Scientist: How can a helical minibinder cover a site where greasy side chains and exposed backbone lie among acidic groups? The target is a bacterial gamma-butyrobetaine hydroxylase-like N-terminal domain-containing protein.

Target sequence: MSNMPISIKKVSPGLLKAEWSDGFSATIKIEKLRSECPCADCREKENETGKFVMPTIKMGKNDLKSLQPVGNYAVNPTWGDGHDTGIYPWEFIRIIFENYKLSEDEIFEFEQKNKNKPDIPGLNVRSN

The starting binder has 88 residues: GDDDDDDDDAEFDRLAEEGGANSVAAVGPAILRAYRRLQYKNDRKIRRAKRKGKRAFRKVARKIHRKFMKMLRKYYRKRNKLLKAAAQ

A model of the two together, with the target as the first chain:
């Protein structure tokens, strides 16, 4: 089995698709790749308890800028907010895709949620 | 540098055994948690290597990857045992 995917691409805003030579393919939300970042900063922010945590307005936190190669066995993603300390072995990435694989219905709903601003009374209450 | 590499290996072996991988579906999430802990324990080395440059970073990443592959093989053996049990 190849550890490295044969393709990995942004296929629409917020969605990342990867394909492997063993026939596995999946689409995931890009935010899930970021949420699994193994670096200490990401873990410590999520593990702080009892502290007031103001919402951080960091533009591009889930904006995947690049996957920098680390040898032939890993990538080091860079993100729009400047974060770049995660080391993602290709096997780790594969497991992320397996764990978070979206169904076709889920992909459709994700894209519809971004497009659909319902005008129907009761579902889309216009509060001026 | 450190004498703690053997202790890290034993701890990661314990995490592989204890990571809550009691079903095929639970193995993936357990691996993700275990790898995050592995990188967390090595954070200072990773940050230092990143500041030094790509070559230093690659060397640290290779060591972490080797430890991860050891852990991953143990999880996959556990998954294979679970799959065999379910097929019987």
């Amino acid at each position: 089995m190849s550890n490295m995917p044969i393709s990995i691409k942004k296929v629409s805003p917020g969605l990342l698709k990867a394909e492997w030579s063993d026939g596995f393919s999946a689409t995931i939300k890009i935010e899930k790749l970021r949420s699994e970042c193994p670096c200490a900063d990401c873990r410590e922010k999520e593990n702080e308890t009892g502290k007031f945590v103001m919402p951080t307005i960091k533009m591009g936190k889930n904006d995947l800028k690049s996957l920098q190669p680390v040898g032939n066995y890993a990538v080091n993603p860079t993100w729009g907010d400047g974060h770049d300390t995660g080391i993602y072995p290709w096997e780790f990435i594969r497991i992320i895709f397996e764990n978070y694989k979206l169904s076709e219905d889920e992909i459709f709903e994700f894209e519809q949620k971004n497009k659909n601003k319902p005008d129907i009374p009761g579902l889309n209450v216009r509060s001026n | 540098g450190d004498d703690d590499d053997d202790d890290d290996d034993a701890e990661f072996d314990r995490l592989a055994e204890e990571g809550g991988a009691n079903s095929v579906a639970a193995v993936g999430p357990a691996i993700l948690r275990a790898y995050r802990r592995l990188q967390y324990k090595n954070d200072r080395k990773i940050r230092r290597a990143k500041r030094k440059g790509k070559r230093a970073f690659r060397k640290v990443a290779r060591k972490i990857h080797r430890k991860f592959m050891k852990m991953l093989r143990k999880y996959y053996r556990k998954r294979n045992k679970l799959l065999k049990a379910a097929a019987q």

Colleague: It has to bury the nonpolar surface while giving polar groups partners. At the start, binder helices 2 and 3 cover target P38, I87, P89, F92 and I95, near the acids E36, D41 and E91. All structures and binding effects here are computed, and experiments would have to confirm them.

Scientist: What about F57E with I64Y? Binder F57 rests on target V70, N76 and I87, while I64 grazes I87.

Colleague: The candidate scores below the start. E57 keeps only V70, and Y64 finds no lasting partner. Replacing a ring with a charge probably leaves I87 less well covered.

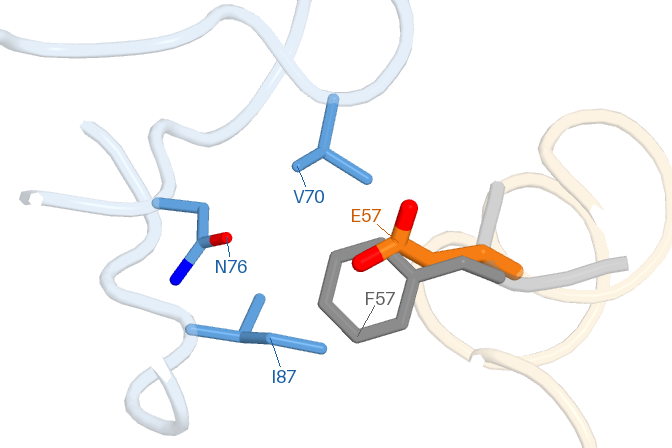
F57E near target V70, N76 and I87, with the old side chain gray, the new one orange and target residues blue. Only one of the repeated predictions is pictured each time, with dashes for its possible hydrogen bonds; the text counts only contacts that most of the models share.

Scientist: And I31G with I64N? Binder I31 lies against target I95, and I64 brushes I87.

Colleague: The modelled interaction gets much weaker. G31 loses I95, while N64 still brushes I87. Glycine removes nonpolar surface and may loosen the helix, though either edit could contribute.

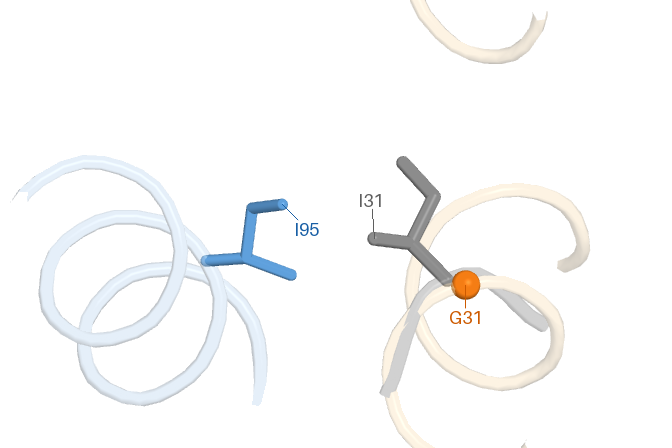
I31G beside target I95.

Scientist: Next come L32R and Y40I. Binder L32 touches target E36, F92, I95 and N99; Y40 touches target A40, R43 and E44.

Colleague: The pair is computed to be unfavorable. R32 forms a salt bridge with E36 but loses N99, and I40 keeps only A40. The bridge may not repay placing a charge against nonpolar F92 and I95.

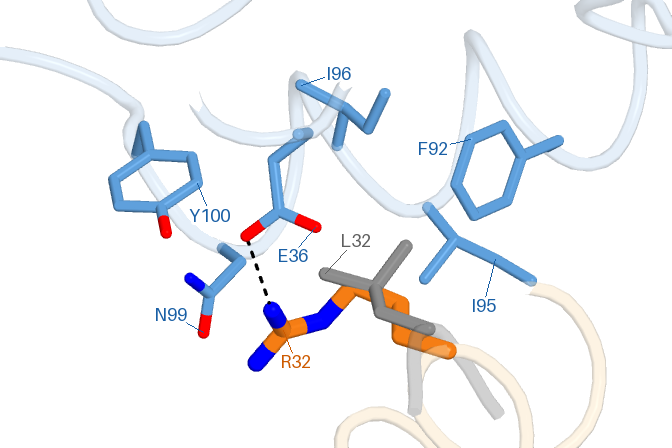
L32R among target E36, F92, I95 and N99.

Scientist: What of G19M with D43H? Binder G19 sits in helix 1, making no stable contact, and D43 meets target A40.

Colleague: This scores above the start and becomes the running best. H43 still meets A40, M19 stays off the target, and binder Y75 gains target I95. Removing an acid near target D41 might help, as might steadying helix 1, but the edits are not separated.

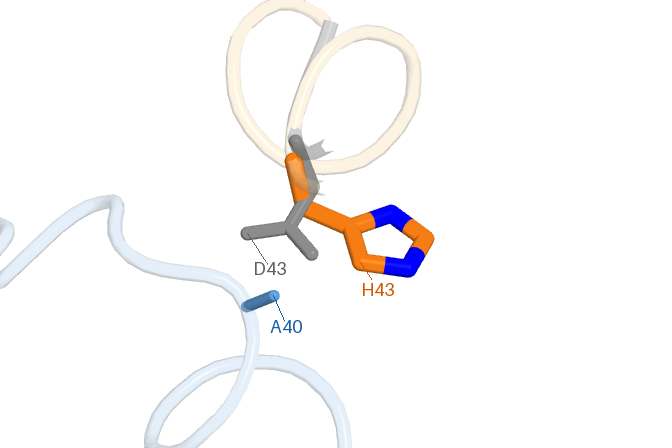
D43H beside target A40.

Scientist: From there, A25G, F57N and A61R? Binder A25 has no regular partner, F57 touches target N76 and I87, and A61 also touches I87.

Colleague: Together they are predicted to be harmful. G25 grazes target N99 and N57 loses its contacts. R61 keeps I87, but binder Q39 and I46 lose it, suggesting that the packing around I87 is disturbed.

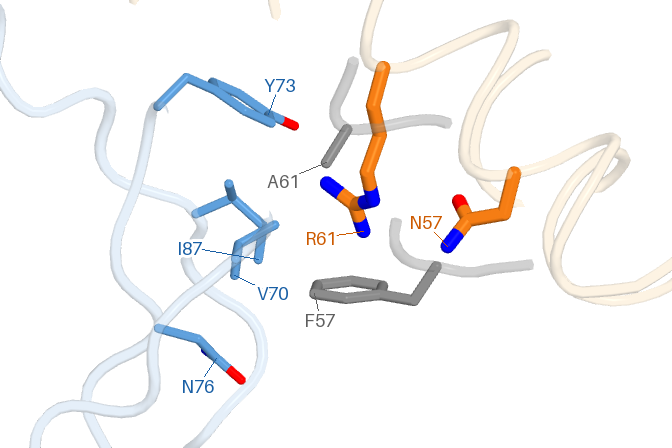
A61R and F57N near target V70, Y73, N76 and I87.

Scientist: How about R33H and R36Y? Binder R33 holds nothing steadily, while R36 lies on target P38 and forms a salt bridge with target E36.

Colleague: The candidate scores far below the running best. H33 makes no stable contact. Y36 hydrogen-bonds to E36 and touches target P38, R43 and F92, but a neutral ring may be a poor substitute for the charge pair.

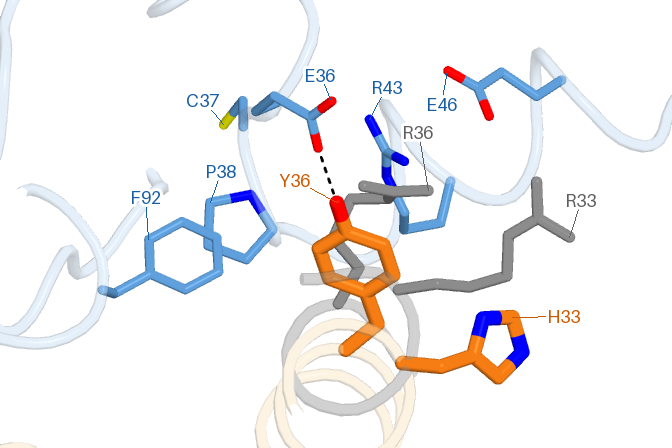
R36Y and R33H near target E36, P38, R43 and F92.

Scientist: Consider Y35M, Y40K and K50Y. Binder Y35 covers target P38, P89 and F92 and hydrogen-bonds to the I87 backbone. Y40 touches target A40 and E44, and K50 hydrogen-bonds to target N76 and touches D84.

Colleague: The modelled interaction gets weaker. M35 keeps the packing but lacks the hydroxyl for that backbone bond, a plausible cost. K40 only skims P38, and Y50 trades the N76 bond for one to D84.

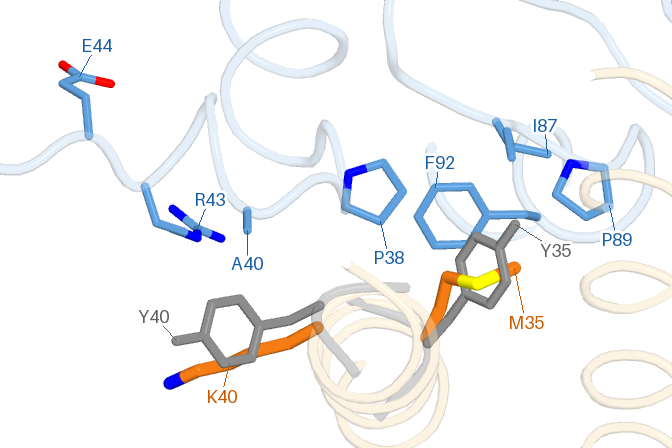
Y35M and Y40K near target P38, A40, I87, P89 and F92.

Scientist: And R36D, A61D and R79H? Binder R36 pairs with target E36, A61 rests on I87, and R79 has no settled partner.

Colleague: These are computed to be strongly unfavorable. The binder cannot be placed reliably, so new contacts are unknown. Repulsion from E36 and a charge against I87 are both plausible causes.

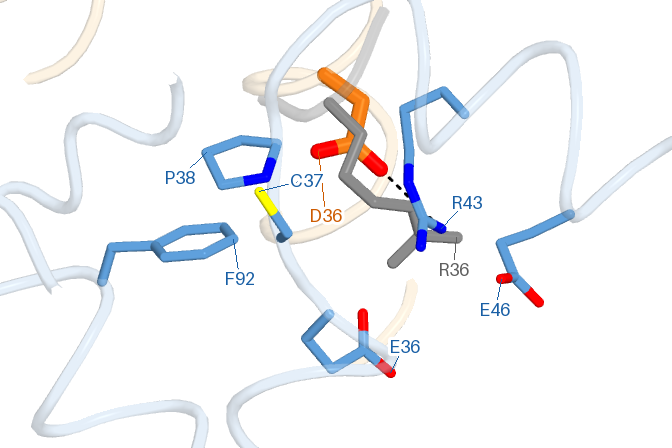
R36D near target E36, P38 and R43.

Scientist: What happens with L72M and R79I? Binder L72 leans on target E91, and R79 has no consistent contact.

Colleague: They score far below the running best. M72 touches E91 and I95, binder Y75 loses I95, and I79 stays unengaged. Those shifts hardly explain so large a drop.

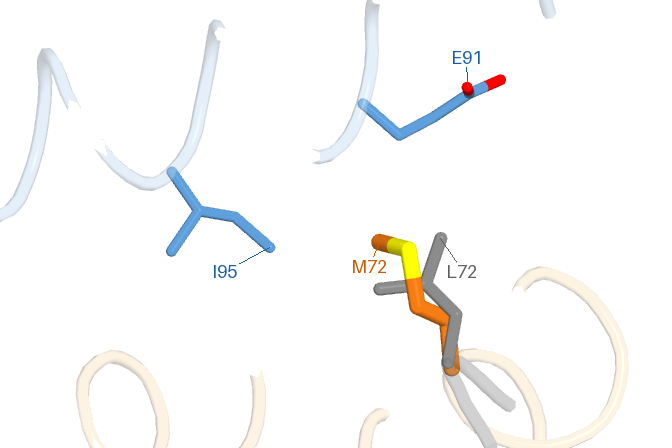
L72M beside target E91 and I95.

Scientist: Then R62K with M69A? Binder R62 hydrogen-bonds to target Y73 through backbone, and M69 grazes target E91.

Colleague: The pair is predicted to be harmless but no improvement, so the running best stays. K62 preserves the bond and rests against Y73, while A69 gives up a contact that was probably marginal.

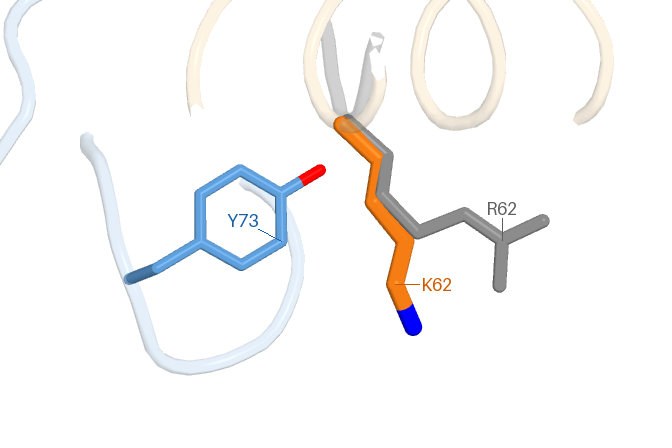
R62K beside target Y73.

Scientist: What about A25L, R37Q and R47M? Binder A25 and R37 lack stable partners; R47 forms a salt bridge with target D41.

Colleague: The modelled interaction gets far weaker. M47 touches target T85 instead, and L25 and Q37 remain unengaged. Losing the bridge, and two positive charges facing an acidic site, may be responsible.

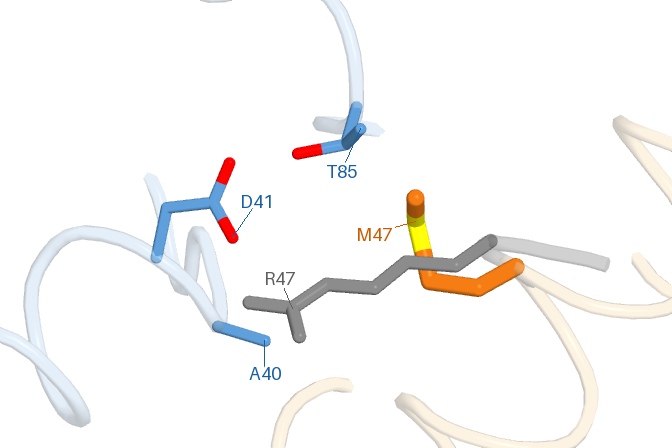
R47M near target A40, D41 and T85.

Scientist: And P29Q with Y35W? Binder P29 skims target N99, while Y35 covers P38, P89 and F92 and bonds to the I87 backbone.

Colleague: This candidate is computed to be unfavorable. Q29 hydrogen-bonds to target Y100. W35 keeps the backbone bond and packs against I87 but loses P38, so the larger ring may fit less well.

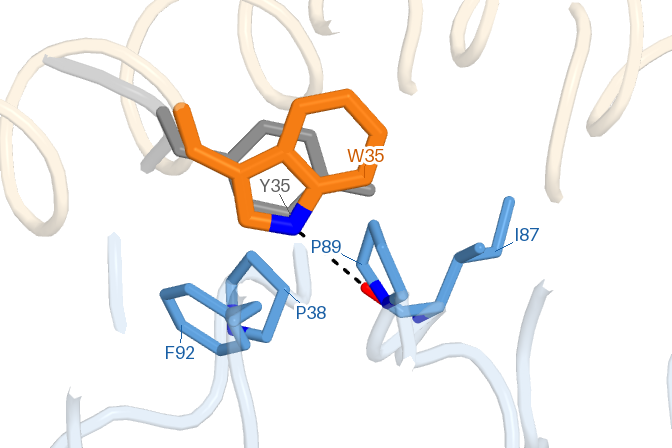
Y35W among target P38, I87, P89 and F92.

Scientist: How do R33M and M69D fare? Binder R33 makes no lasting contact, and M69 brushes target E91.

Colleague: They score below the running best. M33 remains unengaged, and D69 just reaches target M1. Since alanine is tolerated at 69 alongside R62K, an acid near E91 or the loss of R33's charge seems likelier than missing methionine contacts.

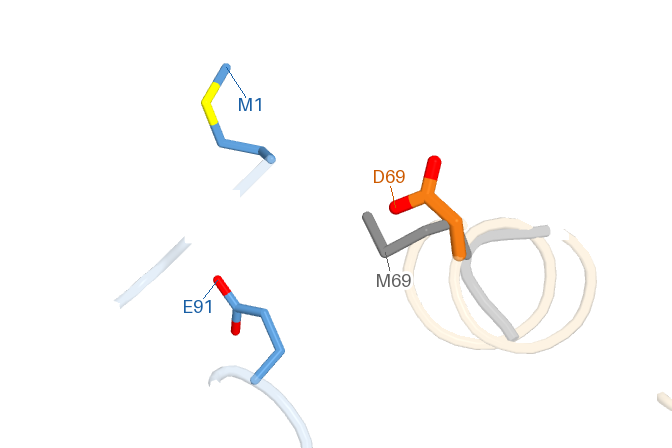
M69D near target M1 and E91.

Scientist: Take G28I, Y35V and Y40S. Binder G28 grazes target I95, Y35 spans P38, P89, F92 and the I87 backbone, and Y40 meets target A40 and E44.

Colleague: The combination is predicted to be harmful. I28 gains packing on I95 and N99, but S40 makes only glancing contacts, and V35 loses P89 and the backbone bond. Valine is probably too short here and cannot replace the hydroxyl.

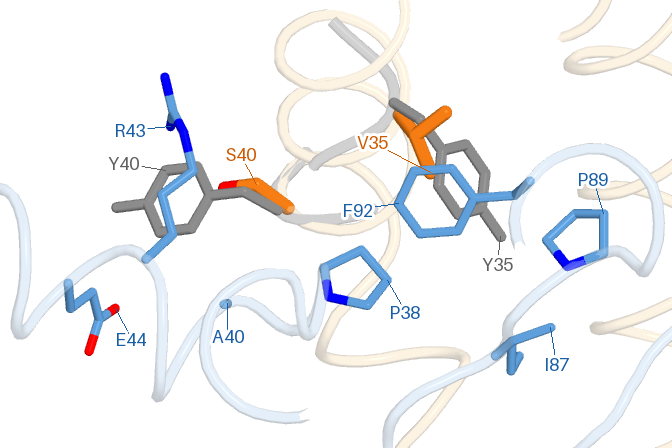
Y35V and Y40S near target P38, A40, I87, P89 and F92.

Scientist: And G28L, L32H and F68Y? Binder G28 brushes target I95, L32 touches target E36, F92, I95, I96 and N99, and F68 lies on P89 and F92.

Colleague: The modelled interaction gets much weaker. L28 packs against I95 and Y68 adds E91, but H32 retains only F92. A polar ring at 32 likely covers this greasy patch poorly.

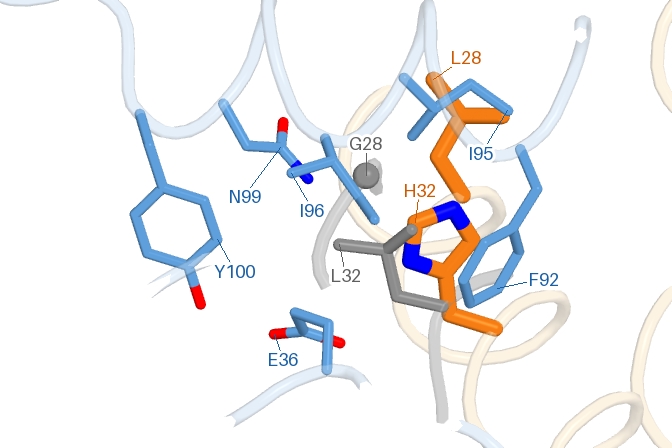
L32H and G28L near target F92, I95, I96 and N99.

Scientist: What of P29R, Q39H and Y40R? Binder P29 grazes target N99. Q39 touches target P38 and I87 and bonds to the I87 backbone, and Y40 meets target A40 and E44.

Colleague: This scores above the running best and replaces it. H39 hydrogen-bonds to the backbone of both P38 and I87 and also touches target C39. R29 still grazes N99, and R40 keeps A40. Bridging the two loops may help, as may added positive charge, but no edit is isolated.

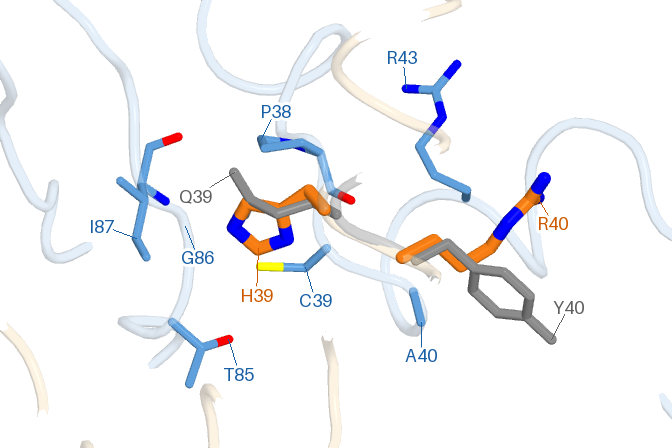
Q39H and Y40R near target P38, C39, A40 and I87.

Scientist: On that design, A25M, L32Y and F57L? Binder A25 skims target N99, L32 covers F92, I95 and I96, and F57 touches V70, N76 and I87.

Colleague: They are computed to be unfavorable. Y32 adds target E36 and a hydrogen bond to N99, but M25 loses contact, L57 loses N76, and binder A61 loses I87. Looser packing around I87 may outweigh the additions.

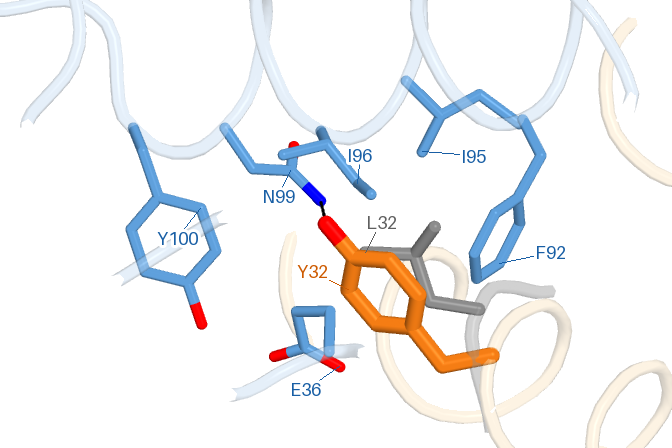
L32Y among target E36, F92, I95, I96 and N99.

Scientist: Which design comes out best overall?

Colleague: The one carrying G19M, P29R, Q39H, Y40R and D43H. It scores far above the start, with a confidently predicted interface.

Its sequence is: GDDDDDDDDAEFDRLAEEMGANSVAAVGRAILRAYRRLHRKNHRKIRRAKRKGKRAFRKVARKIHRKFMKMLRKYYRKRNKLLKAAAQ

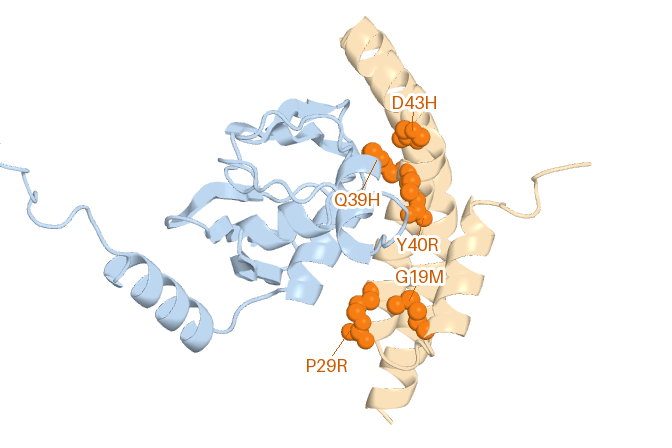
The final complex, with the target pale blue, the binder pale orange and side chains that differ from the start as orange spheres.

Scientist: So what does this target want from a binder?

Colleague: The predictions favor nonpolar cover in two places: binder I31 and L32 over the target's F92, I95 and I96 patch, and binder I46, F57 and a small A61 around target I87. Between them, tyrosine at binder 35 combines packing with a backbone hydrogen bond, histidine at 39 links the target's loops, and F68 covers target P89 and F92.

They also favor positive partners for the acids: binder R36 for target E36, and probably R47 for D41, although that bridge is not among the final design's steady contacts. Binder 40 can do without a ring, and 62 and 69 tolerate lysine and alanine together.

The things to avoid appear to be new acids, lost arginines facing acidic groups, and polar or undersized replacements on the greasy patches. Because the edits come in groups, each preference is an inference, and an added contact alone does not assure stronger predicted binding.